# Reviewing a nanobody interface with a DUF503 domain-containing protein

The target is a DUF503 domain-containing protein from Calditrichota.

Target sequence: MIVGILELELYLSGSDSLKYKRMILRSLRDRLRKKLNVSVAETALQEKWQRARLGIAVVSNRRAHADEVLQKAFALVDSVNEAEIIDHGFEYK

Starting nanobody, numbered sequentially along the chain: QVQLQESGGGLVAAGGSLRLSCAASGNLSSLFTVGWYRQAPGKERELVASISISGRTHYADSVKGRFTISRDNAKNTVYLAMASLKPEDTAVYYCAATRRPLSYRSVFRPSAYQYWGQGTQVTVSS

The predicted pose of the binder on its target:
Amino acid sequence: MIVGILELELYLSGSDSLKYKRMILRSLRDRLRKKLNVSVAETALQEKWQRARLGIAVVSNRRAHADEVLQKAFALVDSVNEAEIIDHGFEYK
Amino acid sequence: QVQLQESGGGLVAAGGSLRLSCAASGNLSSLFTVGWYRQAPGKERELVASISISGRTHYADSVKGRFTISRDNAKNTVYLAMASLKPEDTAVYYCAATRRPLSYRSVFRPSAYQYWGQGTQVTVSS
């Protein structure tokens, strides 16, 4: 069993409130879950208006499959104009 | 293995324009990030522009507003349109690519790129 983990640190340059940030993050989480069937949570920086850390996880029998799903997750977030990925990390357990 | 072939370099007067092309062997869609680097004599390579598979771009501050990176998946080619060229833009320009995702912190590091072209000379005369 492989657990693939992708952590993202996001910058939301247009965010002027926690309410706006939460709206963007909810949209991202819903799309990630629906399109890729991954687990998603905000793991840090909950109090910041323009920053967030997201954790994304997938379970698979194959590391290559987990990596493929997580690369698609990265691409989905990368396509969103309201947020920029400033740092990231992949981990497999 | 992916091979990258640059073209479109040359001599141009200051204020002029050029368009560089980077043709990729195989499928361009397998390359998450493609970038253009440049290196002047005696200087380190520096990122000029990058474009991700999703279309997200980054530019060096020195070229913002003057250079545009784009990709054409049908032609397996990435372009760098250069306008308002200055003598300071004189360098060898390299196409570079990687299959791995790059975030803002990593996109500027040459070590993040797996494949490199041979380079094309751009010379801007005053």

All structures and binding outcomes here are computed predictions, not assay results.

## CDR2 and CDR3 at the target helix

Step 1 mutates the binder's serine 52 to arginine and serine 54 to valine. Both serines hydrogen-bond to target Asp78, and Ser54 also rests against Ser79. The pair is predicted to be strongly deleterious. Arg52 forms a salt bridge with Asp78 and Val54 reaches target Ala75, but these apparently cannot replace the short hydroxyl bonds.

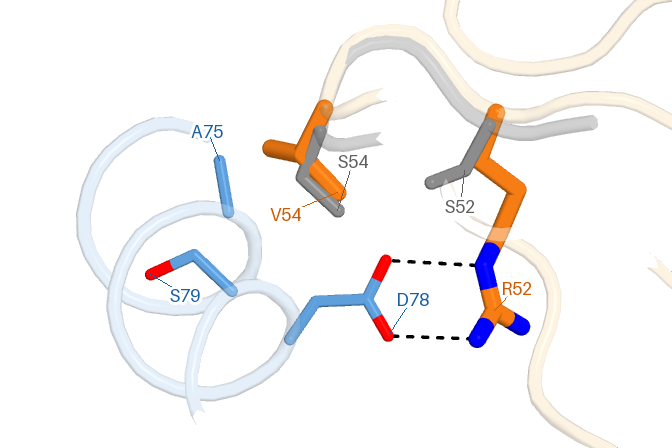
Serine 52 to arginine and serine 54 to valine near Ala75, Asp78 and Ser79, with old side chains gray, new ones orange and target residues blue. Throughout, dashed lines are the polar contacts of just the one model drawn; a bond that most other predictions lack is treated as absent in the text.

Step 2 changes proline 101 to methionine and arginine 105 to lysine. Pro101 lies against target Gln71, Phe74 and Phe90, while Arg105 bonds to the Ile86 backbone and pairs with Asp87. The variant is predicted to bind more tightly and becomes the incumbent. Lys105 preserves arginine's contacts. Met101 covers target Phe74, Ala75 and Asp78, and its backbone hydrogen-bonds to Gln71. That bond may help, since proline has no amide hydrogen to donate, though neither mutation is tested alone.

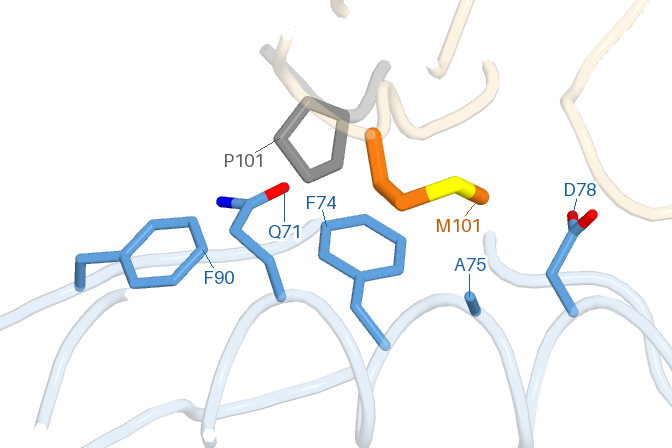
Proline 101 to methionine among target Gln71, Phe74, Ala75, Asp78 and Phe90.

## Ser103 and the target strand

Step 3 takes serine 54 to lysine and serine 103 to asparagine. Ser54 bonds to target Asp78; Ser103 nestles against target Ile85, Asp87 and His88, hydrogen-bonding to the histidine. Predicted binding is far weaker, and no reliable complex emerges. Either site may lack room for a longer side chain.

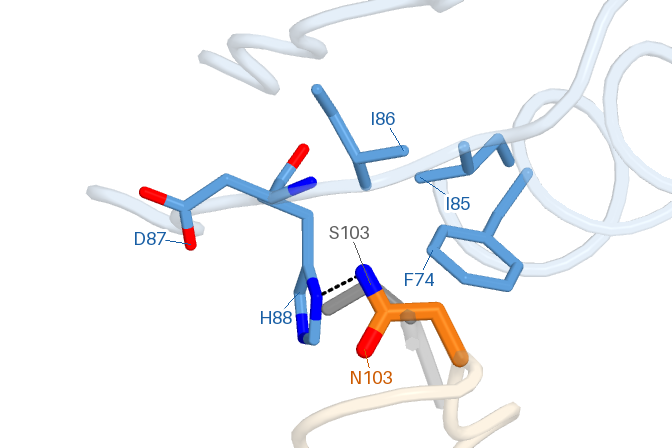
Serine 103 to asparagine beside target Ile85, Asp87 and His88.

Step 4 combines phenylalanine 32 to tyrosine, arginine 56 to leucine and serine 103 to tryptophan. Phe32 touches target Gln71 and Ser103 bonds to His88. Arg56 salt-bridges to target Asp78 and bonds to the backbone of Asp78, Val80 and Ala83. The set is predicted to be highly deleterious, leaving the binder's placement uncertain. Leucine cannot supply arginine's polar network, and tryptophan may crowd the strand.

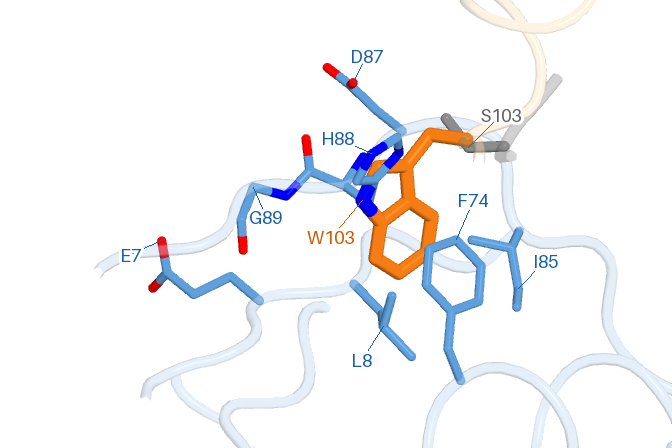
Serine 103 to tryptophan, overlaid on the earlier pose, near target Phe74, Ile85, Asp87 and His88.

In step 5, arginine 100 to lysine accompanies serine 103 to threonine. Arg100 pairs with target Asp67 and lies along Gln71, while Ser103 bonds to His88. Conservative as both mutations are, the variant is predicted to bind much more weakly, with no dependable docking. Charge and hydroxyl survive, so side-chain shape may matter at one or both sites.

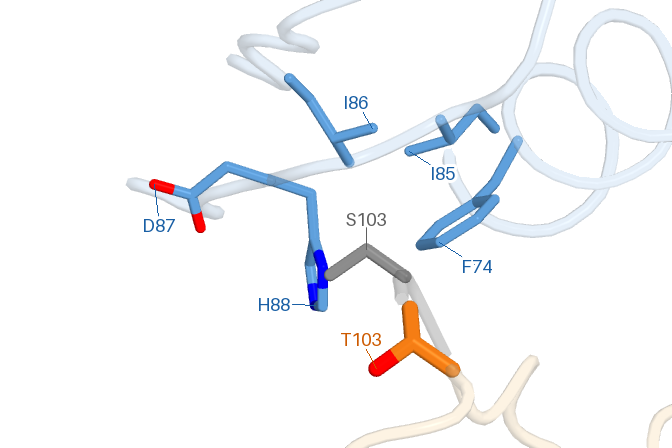
Serine 103 to threonine beside target Ile85, Asp87 and His88.

Step 6 pairs leucine 102 to glycine with serine 103 to threonine. Leu102 only grazes target Phe74, next to Ser103's contact with the strand. The prediction is again strongly deleterious, and the binding mode is unresolved. Threonine's extra methyl is a shared suspect, although glycine could also loosen the loop.

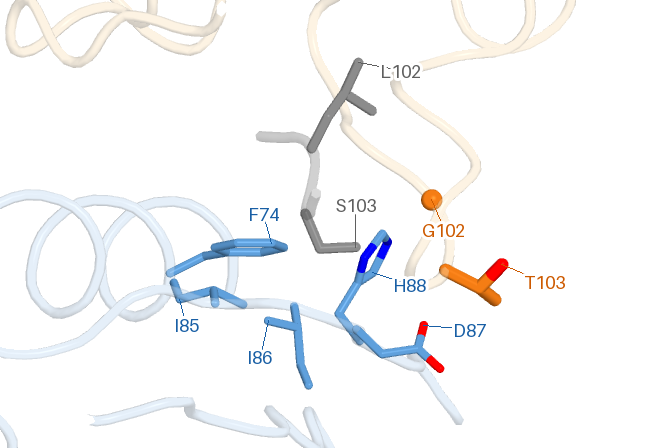
Leucine 102 to glycine and serine 103 to threonine, overlaid on the earlier pose, near target Phe74, Ile85 and His88.

## CDR1 and the strand pairing at position 104

Step 7 mutates phenylalanine 32 to valine and tyrosine 104 to arginine. Phe32 meets target Gln71; Tyr104 pairs backbone to backbone with target Ile85 and leans on Ile86. This design is predicted to bind far more weakly. Val32 has no lasting contact, and Arg104 turns to target Asp78 and Ala83. Its new salt bridge probably fails to repay the lost strand pairing.

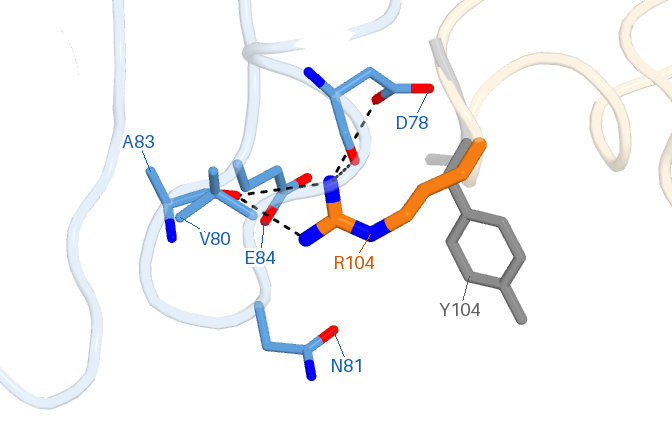
Tyrosine 104 to arginine, with the old binder overlaid on the new pose, near target Asp78, Ala83 and Glu84.

Step 8 tries serine 52 to aspartate and tyrosine 104 to phenylalanine, at residues that bond to target Asp78 and Ile85 respectively. Together they are predicted to be severely deleterious, and no trustworthy pose results. Repulsion between the new aspartate and Asp78 is a plausible cause.

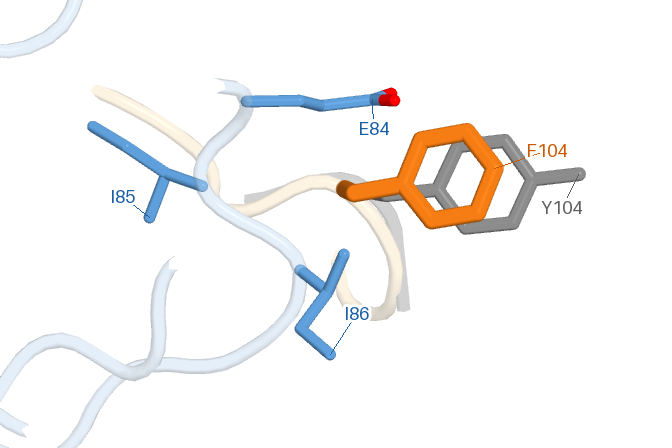
Tyrosine 104 to phenylalanine, overlaid on the earlier pose, beside target Glu84, Ile85 and Ile86.

Step 9 brings together phenylalanine 32 to tyrosine, tyrosine 104 to isoleucine and serine 106 to threonine. Phe32 touches target Gln71, Tyr104 lies along Ile85 and Ile86, and Ser106 skims His88. The combination is predicted to be beneficial and becomes the incumbent. Tyr32 adds target Ala75, and Thr106 settles against His88. Ile104 contacts target Glu84 through Ile86 and extends the backbone pairing to Ile86, although binder His58 loses its bond to Glu84. Beta-branched residues favor extended backbones, which may suit this strand, but the three mutations share the credit.

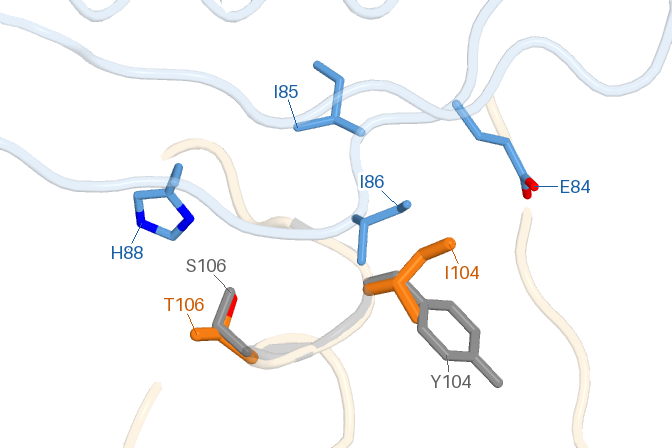
Tyrosine 104 to isoleucine and serine 106 to threonine along target Glu84, Ile85, Ile86 and His88.

## The helix face and neighboring loop positions

Step 10 changes tyrosine 32 to valine and serine 54 to asparagine. Tyr32 covers target Gln71 and Ala75, while Ser54 bonds to Asp78. Much weaker binding is predicted. Asn54 keeps a bond to Asp78 and adds one to the Ala75 backbone, but Val32 again falls out of contact, suggesting that valine is too short.

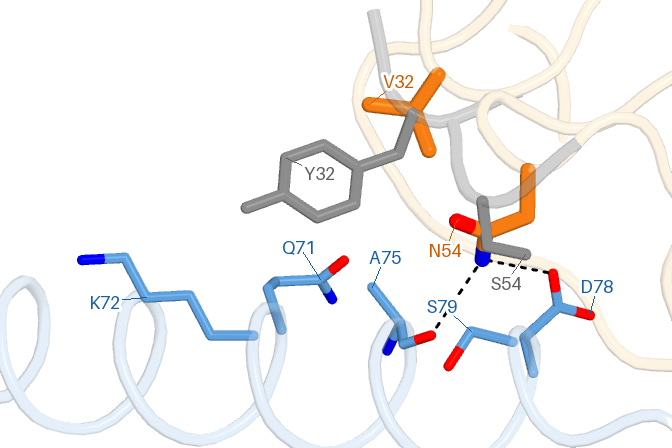
Tyrosine 32 to valine and serine 54 to asparagine near target Gln71, Ala75, Asp78 and Ser79.

Step 11 takes arginine 99 to serine and methionine 101 to proline. Arg99 brushes target Gln71; Met101 bonds to it and spans Phe74, Ala75 and Asp78. The pair is predicted to be markedly deleterious. Ser99 remains peripheral, while Pro101 returns to target Phe90 and gains a backbone bond to His88. The bond to Gln71 disappears, as do Tyr32's and Arg100's contacts there, which may explain the decline.

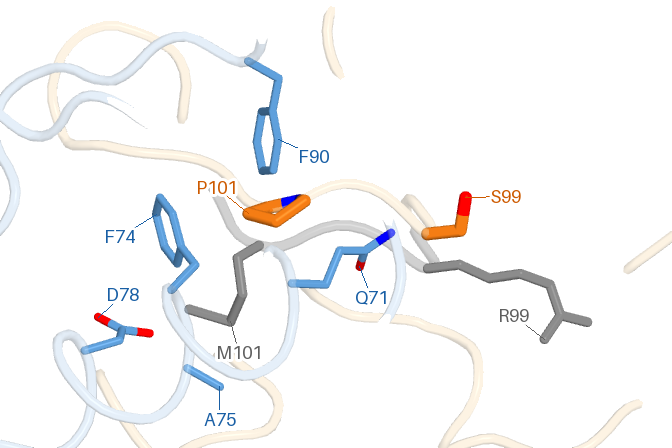
Arginine 99 to serine and methionine 101 to proline near target Gln71, Phe74, Ala75 and Phe90.

Step 12 combines serine 52 to histidine, arginine 99 to tyrosine and serine 103 to threonine. The serines bond to target Asp78 and His88, and Arg99 hardly meets Gln71. The variant is predicted to bind far more weakly and cannot be placed reliably. Enlarging either closely held serine could be responsible.

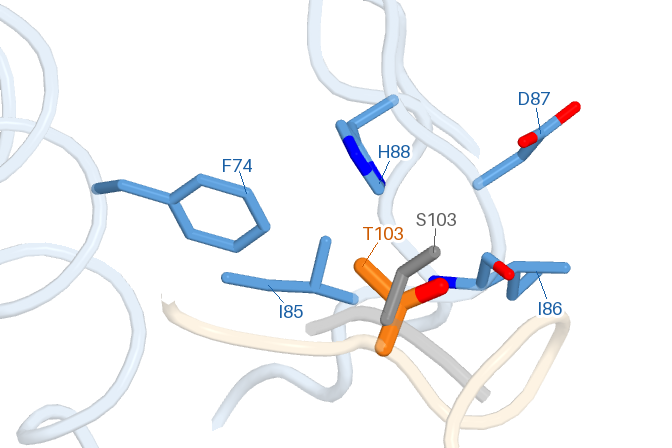
Serine 103 to threonine, overlaid on the earlier pose, near target Ile85, Asp87 and His88.

Step 13 mutates isoleucine 53 to methionine, arginine 100 to asparagine and serine 103 to leucine. Ile53 grazes target Ala75, Arg100 engages Asp67, Gln71 and Phe90, and Ser103 bonds to His88. The predicted effect is strongly deleterious, with no settled complex. Losing both a charge and a hydroxyl probably removes useful anchors.

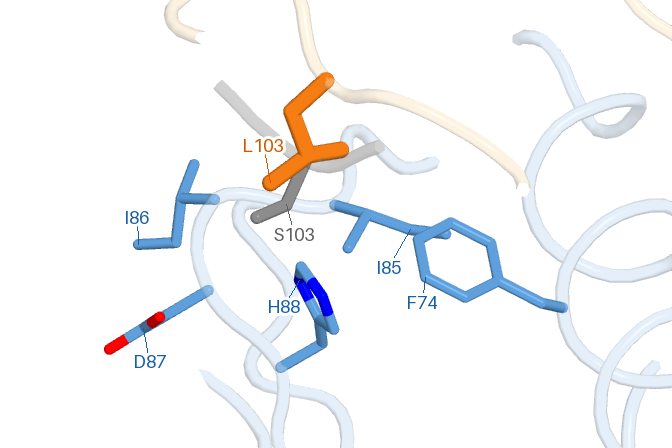
Serine 103 to leucine beside target Ile85, Asp87 and His88.

Step 14 makes two hydrophobic swaps, methionine 101 to leucine and isoleucine 104 to methionine. Met101 lies on the target helix around Phe74, and Ile104 on the strand from Glu84 to Ile86. Binding is predicted to be much weaker. Leu101 keeps methionine's contacts and Met104 keeps the backbone pairing, though it no longer rests on target Ile85, and binder Tyr32 leaves Ala75. These small shifts do not readily explain so large a drop.

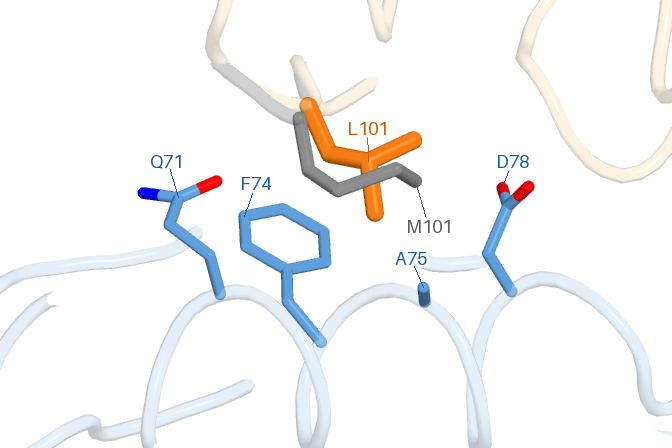
Methionine 101 to leucine against target Gln71, Phe74, Ala75 and Asp78.

## Around target Asp67 and Gln71

Step 15 introduces tyrosine 32 to arginine, isoleucine 53 to tyrosine and arginine 100 to leucine. Tyr32 touches target Gln71 and Ala75, Ile53 skims Ala75, and Arg100 pairs with Asp67. The set is predicted to be highly deleterious. Arg32 finds target Glu68, Tyr53 makes no stable contact, and Leu100 retains only Gln71. The new salt bridge apparently does not make up for what is lost at Asp67, Ala75 and Phe90.

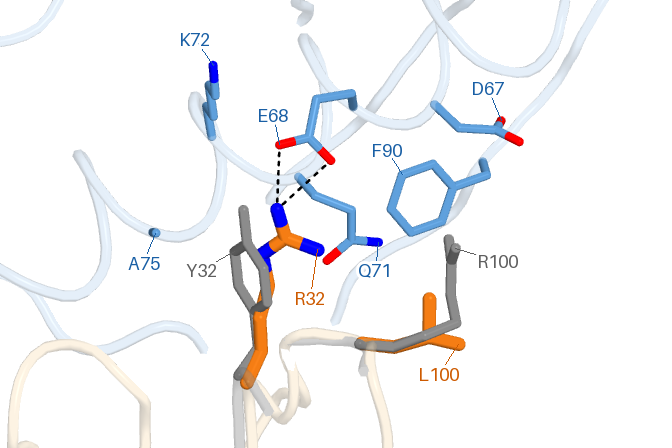
Tyrosine 32 to arginine and arginine 100 to leucine near target Asp67, Glu68, Gln71 and Ala75.

Step 16 changes tyrosine 32 to phenylalanine, arginine 100 to leucine and methionine 101 to proline. All three old residues contact target Gln71, and Arg100 also reaches Asp67. This variant is predicted to bind much more weakly. Phe32 shifts toward target Phe74, Pro101 meets Phe90, and Leu100 forfeits the salt bridge. Binder Ile104 and Thr106 also lose strand contacts, suggesting that the disturbance spreads along CDR3.

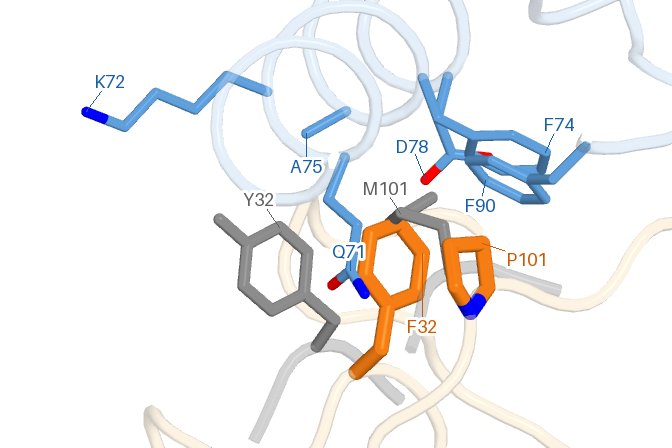
Tyrosine 32 to phenylalanine and methionine 101 to proline near target Gln71, Phe74, Ala75 and Phe90.

## Around target Asp78 and Asp87

Step 17 tries serine 54 to tyrosine, arginine 56 to tyrosine and lysine 105 to phenylalanine. Ser54 and Arg56 hold target Asp78, and Lys105 pairs with Asp87. These aromatics are predicted to be severely deleterious, and the docking is uncertain. Both aspartates lose their positive partners, a likely cost alongside the added bulk.

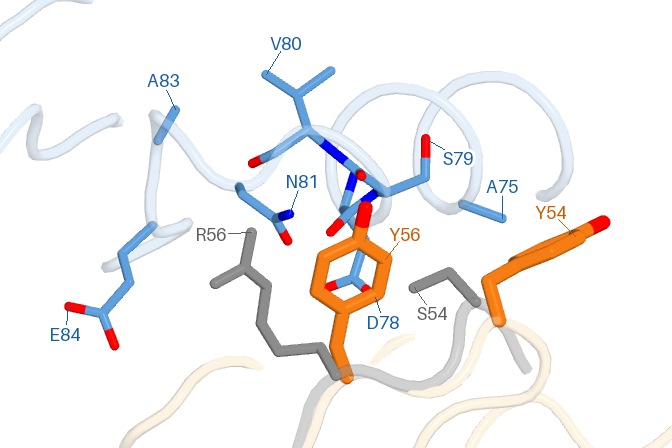
Serine 54 to tyrosine and arginine 56 to tyrosine, overlaid on the earlier pose, near target Asp78, Ser79, Val80 and Ala83.

Step 18 combines arginine 56 to alanine, arginine 100 to histidine and serine 103 to lysine, at residues holding target Asp78, Asp67 and His88 respectively. Predicted binding is far weaker, with no credible pose. Alanine and histidine are poor substitutes for long cations, and lysine may not fit the serine's space.

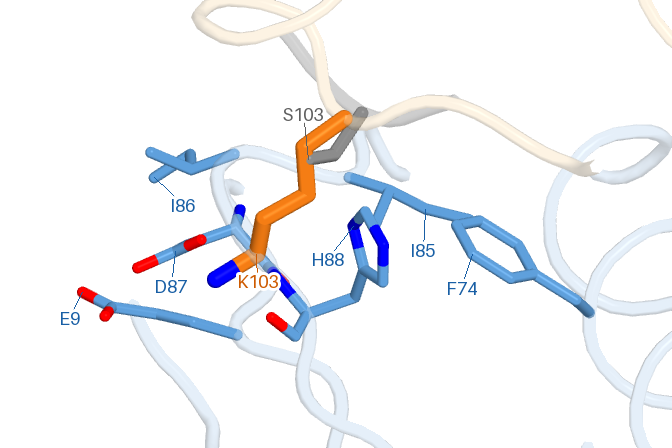
Serine 103 to lysine, overlaid on the earlier pose, near target Glu9, Ile85, Asp87 and His88.

Step 19 takes serine 52 to histidine and serine 54 to glutamate, replacing both hydroxyls that bond to target Asp78. The pair is predicted to be strongly deleterious, and the binder finds no well-defined position. Histidine may crowd the aspartate while glutamate repels it.

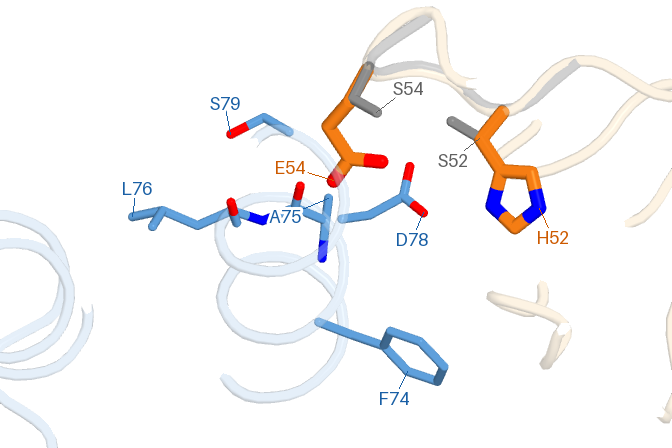
Serine 52 to histidine and serine 54 to glutamate, overlaid on the earlier pose, near target Ala75, Asp78 and Ser79.

## What the target wants

The best design is the incumbent from step 9, which carries Tyr32, Met101, Ile104, Lys105 and Thr106 as changes from the start. It is predicted to bind more tightly than the starting nanobody, with a confidently modelled interface.

Final sequence: QVQLQESGGGLVAAGGSLRLSCAASGNLSSLYTVGWYRQAPGKERELVASISISGRTHYADSVKGRFTISRDNAKNTVYLAMASLKPEDTAVYYCAATRRMLSIKTVFRPSAYQYWGQGTQVTVSS

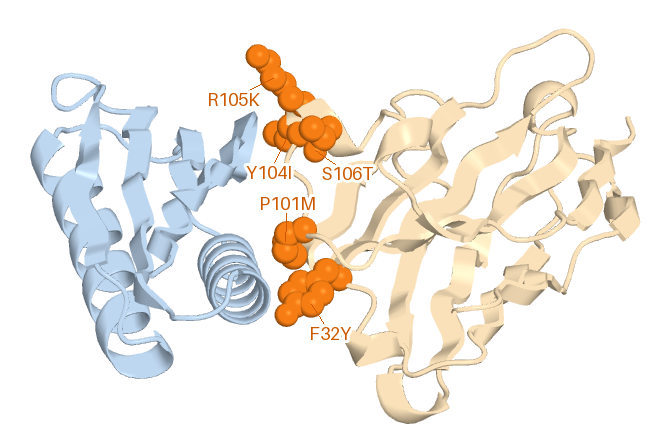
The final complex, with the target pale blue, the binder pale orange and side chains that differ from the start as orange spheres.

Every step changes several residues, so preferences at single positions remain inferences. On the target helix, the predictions favor surrounding Asp78 with small hydroxyls at binder positions 52 and 54 and arginine at 56. They also favor binder Arg100 opposite Asp67, an aromatic at 32 over Gln71 and Ala75, and methionine at 101, bonding to Gln71 and covering Phe74.

On the target strand, they favor backbone pairing with Ile85 and Ile86, supported by isoleucine at binder position 104, a positive residue at 105 facing Asp87, and threonine at 106 against His88. Binder Ser103 looks worth keeping, since every variant that replaces it, even with threonine, lacks a reliable pose.

The predictions argue against bulk at the binder's serines 52, 54 and 103, acids beside target Asp78, valine at binder position 32, proline at 101, and giving up established hydrogen bonds or salt bridges for a new charge pair elsewhere.